Q: The target is a DUF4387 domain-containing protein: MSKLVELASTIRSKNAGVDHITFDILFSDPAAYEQVKASHVLTPERVAGLYHVAPERVVRFVTFDPARAIKFTIRRDQPSGSPGEGDVMGSQQYAPLLDLEVSG

The starting binder is a nanobody, numbered sequentially along its chain: EVQLVESGGGLVQPGGSLRLSCAASGFTFSDSLMSWVRQAPGKGLEWIGRILDDEFIQYNPSLKSLVTISRDNSKNTLYLQMNSLRAEDTATYYCAKAKDGIVTRNPLSDLEYWGQGTTVTVSS

Co-folded model of the target and the binder:
Amino acid sequence: MSKLVELASTIRSKNAGVDHITFDILFSDPAAYEQVKASHVLTPERVAGLYHVAPERVVRFVTFDPARAIKFTIRRDQPSGSPGEGDVMGSQQYAPLLDLEVSG
Amino acid sequence: EVQLVESGGGLVQPGGSLRLSCAASGFTFSDSLMSWVRQAPGKGLEWIGRILDDEFIQYNPSLKSLVTISRDNSKNTLYLQMNSLRAEDTATYYCAKAKDGIVTRNPLSDLEYWGQGTTVTVSS
């Protein structure tokens, strides 16, 4: 088992507008890219669970093979008093991705 | 204004231990991915490790058994504990802040703000 942060070459998050966050996971090693895809560690459903959002809040999820990239966007809730989500989103938005365990 | 100030360097005997500190200001320390980097005289930069929080700490594999990185967010301070020091650990040690929003497999490329460094000399 490897962690996503050990397999990806880049993990990036960026605000998109006022309530969207875009994530990019890039792979320089083709074998690592295929391993991560085959593991299904990153799917719209798994991302929704990881970020504690309703599944429809994952408004875009794409695998783009020419760049060996997995990209997705979430639309943040405007929650009053969601303490766990607030802490995660306030520090580094990619942080929940770092320790995802990838089979293989 | 981002400021990083290292301290705790000095002369230490082989086999000794030393703890370096980095005082941070001008940014939200608790949200930041922080690194320690060293440069021996006449050599290139060598990344030691990085820390986001208690659950995400990474080390250069060649140094993992010799160093421990920690942080105290209430004091805006990053620490490097070094043990079993050898002459080859003589270097200037830098505290560095990574760019927000990105983690790469090349931790040196992520660093945007650097301290002035503190010098450690390991000599009998």

A: All structures and binding outcomes discussed here are computed predictions, not measurements.

Q: What does Gly101→Asn in the binder's CDR3 loop do?

A: Predicted binding is reduced. Neither the starting design nor this variant has a reliable placement on the target, so contacts cannot explain the difference. The starting design remains the parent sequence, the best so far and the base for further edits.

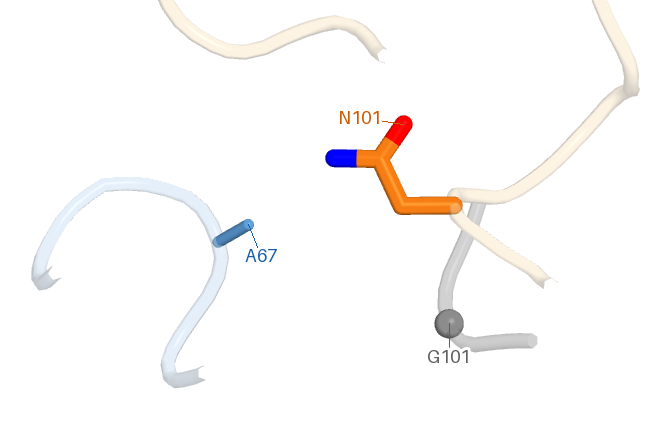
Gly101→Asn is shown near target Ala67, with the old binder laid onto the new pose, the old residue in gray, the new one in orange and the target's in blue. Throughout, dashed lines are the polar contacts of just the one model drawn; the description keeps to bonds found in a majority of the models.

Q: What about Arg105→Pro, farther along CDR3?

A: It scores below the parent sequence, and Arg105 stays. Proline removes a positive charge and a backbone hydrogen-bond donor, but with both poses uncertain, it is unclear whether either matters here.

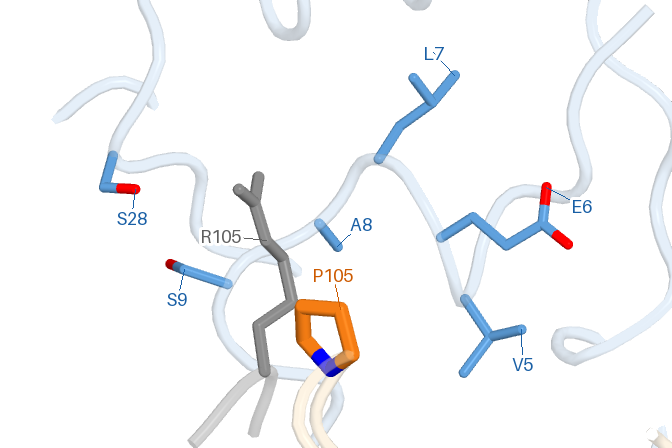
Arg105→Pro is shown with target Val5 through Ser9 and Ser28.

Q: How does Asp53→Asn in CDR2 fare?

A: Predicted binding is improved, and Asn53 enters the parent sequence. The binder now takes a defined position on the target, although Asn53 itself makes no consistent contact. Removing a negative charge may help indirectly, but the contacts do not show how.

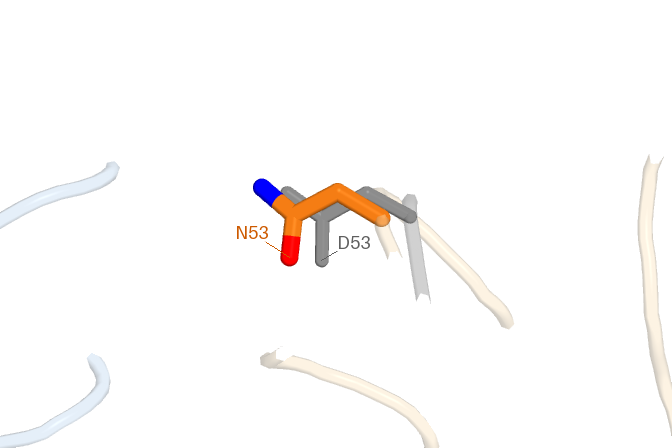
Asp53→Asn is shown with no target residue near enough to draw.

Q: And Ile102→Val in CDR3?

A: This variant is a poorer predicted binder, so Ile102 is retained. The isoleucine rests against Thr10 in a target strand, whereas with valine the binder's placement becomes uncertain. Valine is also branched but has one less carbon, and may cover the strand less well.

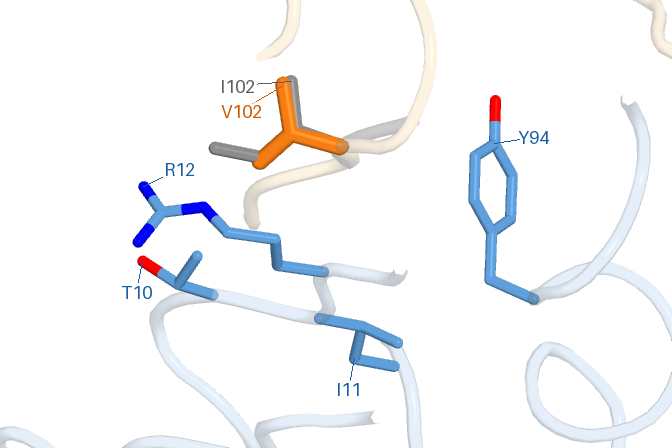
Ile102→Val is shown with target Thr10, Ile11, Arg12 and Tyr94.

Q: What happens with Val103→Ile next door?

A: It scores above the parent sequence and is carried forward with Asn53. Val103 forms a backbone-to-backbone hydrogen bond with target Ile11 and sits against target Val5, Ile11 and Tyr94. Ile103 keeps that bond while its packing shifts to Tyr94 and the target's helical Leu98. The extra carbon plausibly gives it a better reach across this hydrophobic patch.

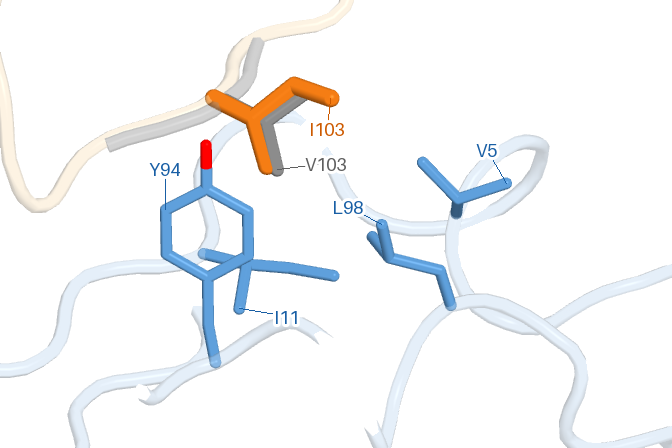
Val103→Ile is shown among target Val5, Ile11, Tyr94 and Leu98.

Q: What comes of pairing Lys99→Glu with Ile102→Val in CDR3?

A: Predicted binding is reduced, and neither edit is kept. Lys99 grazes target Gln92, while Glu99 grazes target Arg12. Ile102 lies against target Thr10 and Arg12 and makes a backbone hydrogen bond to target Tyr94; Val102 retains only the Arg12 contact. Binder Asp100 and Gly101 also lose their hydrogen bonds to Gln92. New packing of binder Leu52 with target Ala95, and binder Arg105 with target Glu6, apparently fails to compensate.

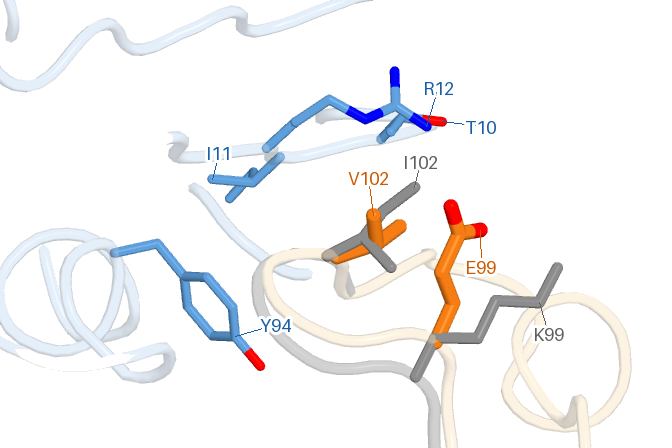
Lys99→Glu and Ile102→Val are shown with target Thr10, Ile11, Arg12 and Tyr94.

Q: How about Leu52→His in CDR2 together with Arg105→Ser?

A: The pair scores below the parent sequence and is dropped. Leu52 leans on target Gln92, whereas His52 hydrogen-bonds to it and meets target Tyr94 and Leu98. Ser105 preserves arginine's packing and backbone pairing with target Ser9, but loses the contact with target Ala8 and the hydrogen bond to target Ser28. Binder Asp100 also leaves target Ser91, and binder Gly101 loses its bond to Gln92. Serine's shorter reach may contribute, though the edits cannot be separated.

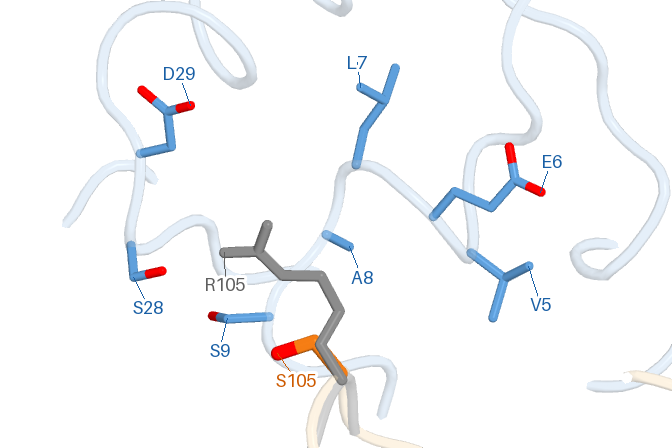
Arg105→Ser is shown with target Val5 through Ser9, Ser28 and Asp29.

Q: What does Lys99→Glu do by itself?

A: Predicted binding is greatly reduced, so Lys99 stays. Lysine only brushes target Gln92, and glutamate finds no lasting partner, but binder Asp100 and Gly101 again lose their hydrogen bonds to Gln92. A negative charge beside Asp100 may disturb this stretch of loop. The contacts do not explain why the loss is milder when Ile102→Val accompanies it.

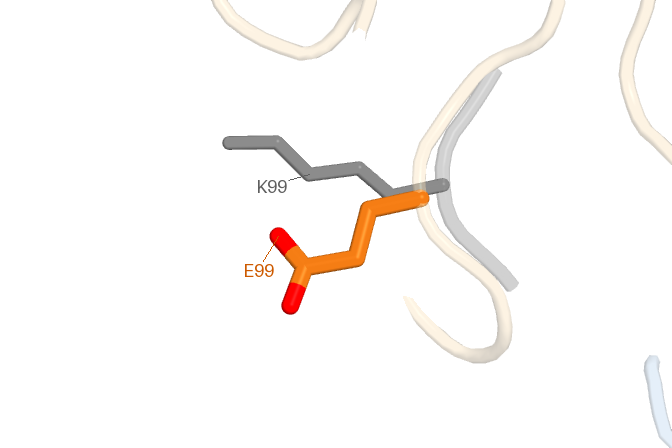
Lys99→Glu is shown without target residues, as none lies close enough.

Q: And Ile102→Val combined with Thr104→His in CDR3?

A: Predicted binding is essentially unchanged, and the parent sequence stands. Val102 keeps the contact with target Arg12 and the backbone bond to target Tyr94, but gives up target Thr10. His104 lies against Thr10, as Thr104 does, and adds a hydrogen bond to it. A gain at one position may offset a loss at the other.

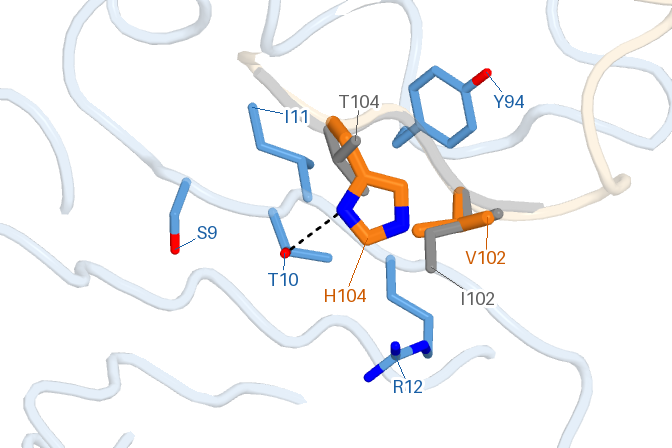
Ile102→Val and Thr104→His are shown with target Ser9 through Arg12 and Tyr94.

Q: What is the result of Ile103→Leu?

A: It scores far below the parent sequence and is set aside. Leu103 keeps the backbone bond to target Ile11 and the packing with target Tyr94 and Leu98, and even adds target Val5, so the contacts do not account for the drop. One possibility is that branching next to the backbone, which isoleucine and valine have and leucine lacks, favors the extended shape needed to pair with a strand.

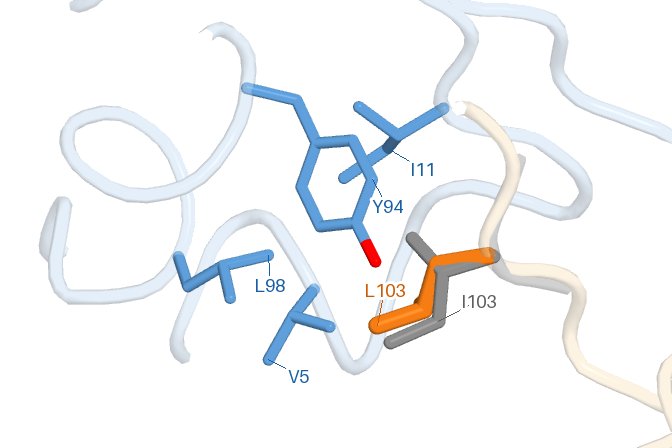
Ile103→Leu is shown among target Val5, Ile11, Tyr94 and Leu98.

Q: How do Leu52→Tyr and Ile103→Trp fare together?

A: They give a much poorer predicted binder, and neither is adopted. Tyr52 keeps target Gln92 and adds target Ala95. Trp103 holds isoleucine's contacts and adds packing with target Val5 and Ile11, while binder Arg105 gains packing and a hydrogen bond at target Glu6. The added contacts do not explain the outcome, though either large ring might strain the fit.

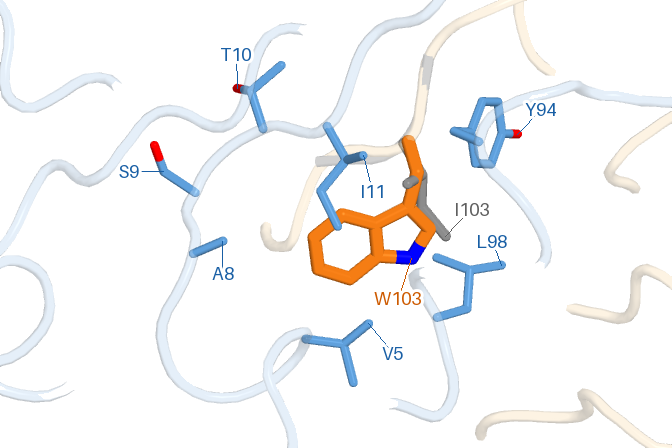
Ile103→Trp is shown with target Val5, Ala8 through Ile11, Tyr94 and Leu98.

Q: What about Gly101→Ala?

A: Predicted binding is sharply reduced, and glycine stays. Gly101 pairs its backbone with that of target Ser13 and also hydrogen-bonds to target Gln92; with alanine, the binder has no dependable pose. Since asparagine also scores below glycine, this position may need glycine's small size or its unusual backbone angles.

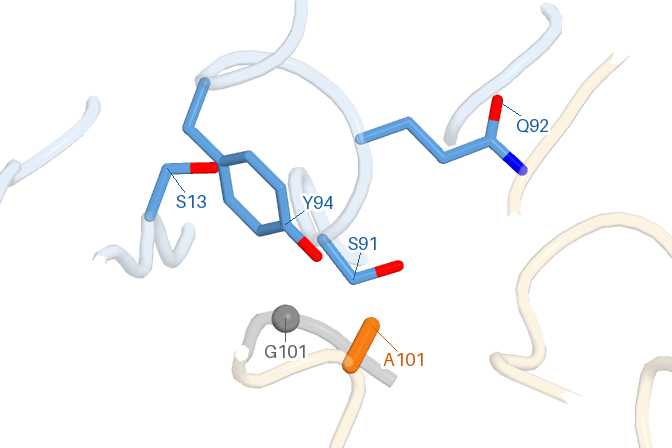
Gly101→Ala is shown with target Ser13, Ser91, Gln92 and Tyr94.

Q: In CDR1, what does Leu33→Phe do?

A: The variant scores far below the parent sequence, which keeps Leu33. Leucine only skims target Gln92 and Tyr94, yet phenylalanine leaves the complex poorly defined. There may be too little room for a rigid ring, either against the target or among the binder's own loops.

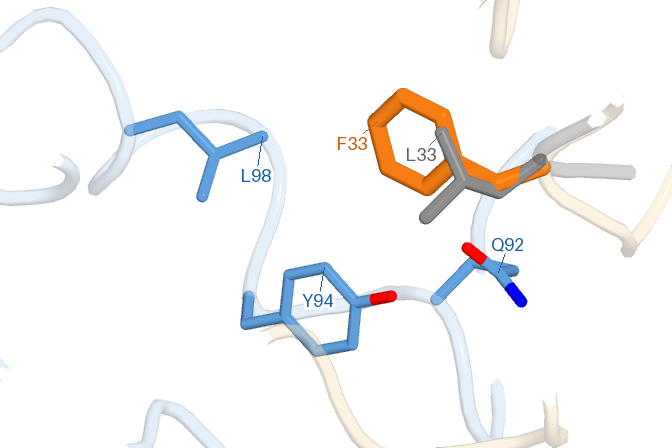
Leu33→Phe is shown with target Gln92, Tyr94 and Leu98.

Q: And Ile102→Tyr?

A: This is a much poorer predicted binder, so Ile102 remains. Isoleucine covers target Thr10 and Arg12 while its backbone bonds to target Tyr94, but the tyrosine variant cannot be placed with confidence. Taken with the valine variants, this suggests that a medium-sized aliphatic side chain suits this face of the strand.

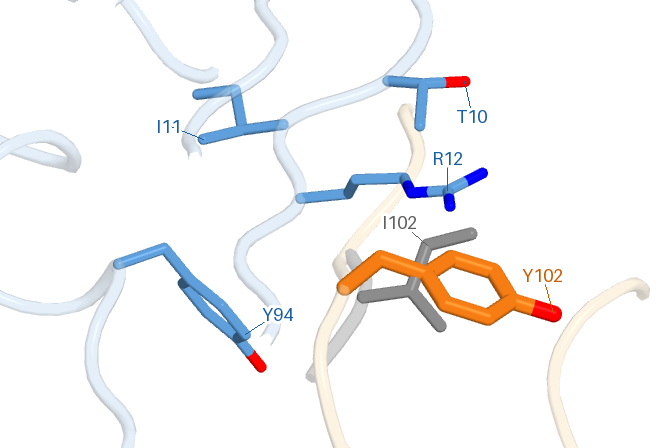
Ile102→Tyr is shown with target Thr10, Ile11, Arg12 and Tyr94.

Q: What happens with Thr104→His and Pro107→Gly, both in CDR3?

A: Predicted binding is improved, and both edits join the parent sequence. His104 keeps threonine's packing against target Thr10 and adds a hydrogen bond, for which a histidine ring and a hydroxyl group are well matched. Neither Pro107 nor Gly107 contacts the target consistently, though glycine could let the loop settle differently. Neither edit appears alone, so the credit belongs to the pair.

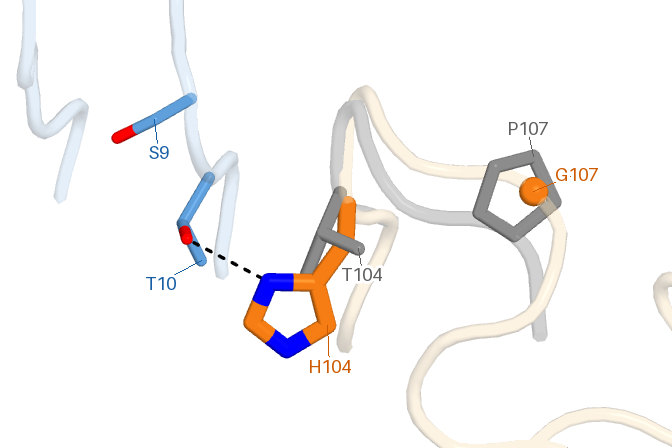
Thr104→His and Pro107→Gly are shown with target Ser9 and Thr10.

Q: How about Asp31→Phe in CDR1 with Asp100→Tyr in CDR3?

A: Together they score far below the parent sequence, and both aspartates stay. Each aspartate hydrogen-bonds to target Gln92, Asp31 through its backbone. Phe31 merely brushes target Ser91 and Gln92, and Tyr100 has no stable contact. Hydrogen bonds from binder Gly101 to Gln92 and from binder Arg105 to the target's Ala8 backbone vanish too. Aromatic bulk at one or both sites may disrupt the polar network around this target loop.

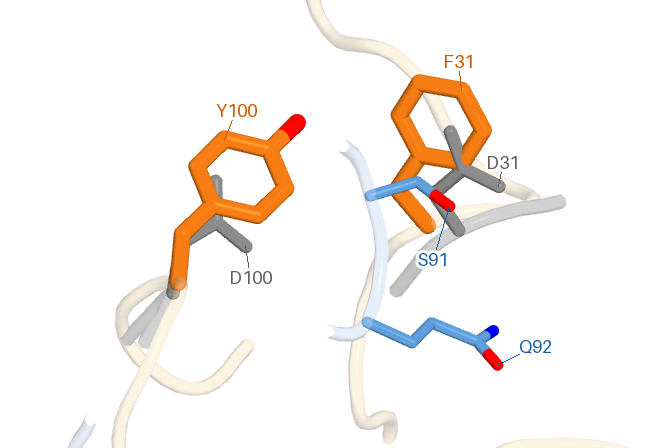
Asp31→Phe and Asp100→Tyr are shown with target Ser91 and Gln92.

Q: What does Ile103→Gln give?

A: Predicted binding is strongly reduced, and Ile103 is retained. In this parent sequence, isoleucine nestles against target Ile11, Tyr94 and Leu98 and pairs with the Ile11 backbone. With glutamine, no reliable pose emerges. A polar amide is probably a poor match for that hydrophobic patch, and it also lacks isoleucine's branch near the backbone.

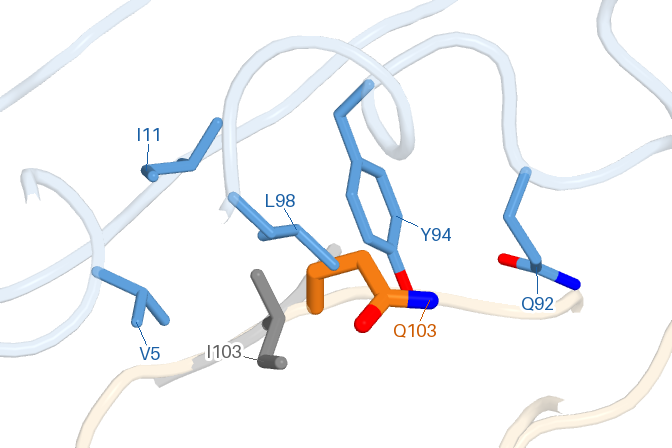
Ile103→Gln is shown with the variant laid onto the earlier design's pose, beside target Val5, Ile11, Gln92, Tyr94 and Leu98.

Q: And Ser32→Glu in CDR1 together with Leu52→Tyr?

A: The result is a far poorer predicted binder, and both edits are discarded. Ser32 lightly touches target Gln92 and Leu52 rests against it, whereas the variant's placement is uncertain. Larger side chains might crowd Gln92, but neither edit can be singled out.

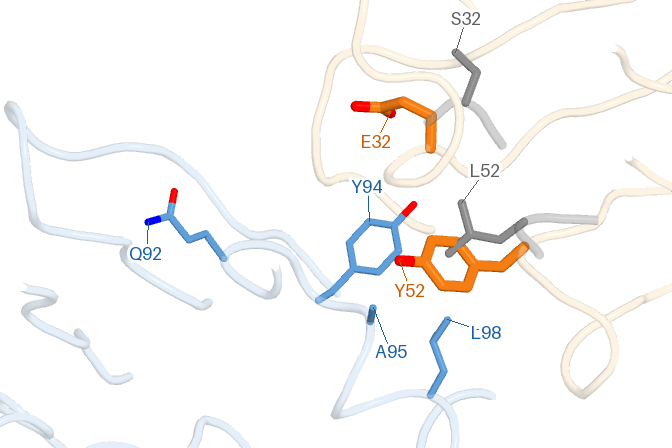
Ser32→Glu and Leu52→Tyr are shown with target Gln92, Tyr94, Ala95 and Leu98.

Q: What about Leu52→Val with Asp100→Thr?

A: This variant scores below the parent sequence and is not kept. Val52 still meets target Gln92, but Thr100 loses aspartate's hydrogen bond to it and makes no persistent contact. Binder Phe56 gains packing with target Asp99. The missing bond is a plausible cause, although valine may share responsibility.

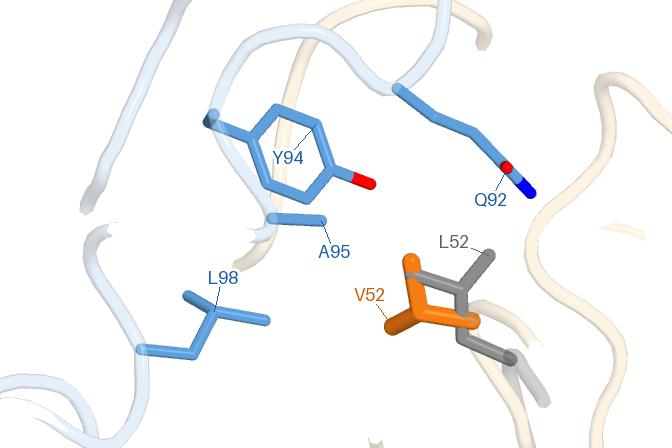
Leu52→Val is shown with target Gln92, Tyr94, Ala95 and Leu98.

Q: Which design is best overall?

A: The one carrying Asp53→Asn, Val103→Ile, Thr104→His and Pro107→Gly. It scores far above the start, and its interface is predicted with moderate confidence. Its sequence is: EVQLVESGGGLVQPGGSLRLSCAASGFTFSDSLMSWVRQAPGKGLEWIGRILNDEFIQYNPSLKSLVTISRDNSKNTLYLQMNSLRAEDTATYYCAKAKDGIIHRNGLSDLEYWGQGTTVTVSS

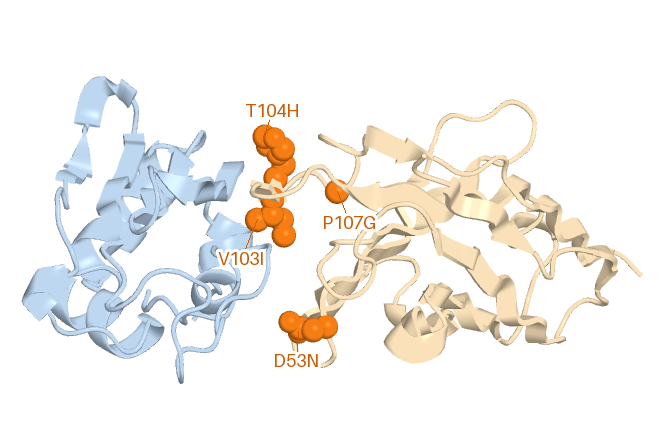
The whole final complex is shown with the target in pale blue, the binder in pale orange and the side chains that differ from the start as orange spheres.

Q: What does this target want from a binder?

A: The predictions favor a CDR3 that runs along the target's strand, with the backbones of binder Gly101, Ile103 and Arg105 pairing with target Ser13, Ile11 and Ser9. Along it, they favor glycine at 101, isoleucine at 102 over target Thr10 and Arg12, and isoleucine at 103 against target Ile11, Tyr94 and Leu98. Binder His104, favored together with Gly107, bonds to Thr10, while the long Arg105 reaches target Ser28 and the backbone of target Leu7 and Ala8.

Target Gln92 is the other modelled anchor, held by hydrogen bonds from binder Asp100 and the backbones of Asp31 and Gly101, with Leu52 alongside. Binder Phe56 covers target Val5 and Leu98. Asn53 and Lys99 are preferred to acidic residues at those binder positions, despite little or no direct contact.

The predictions disfavor alanine or asparagine at binder position 101, leucine or glutamine at 103, aromatic rings at 33 or 102, and combinations that add bulk around Gln92 or remove its hydrogen bonds. Extra contacts alone do not ensure better predicted binding.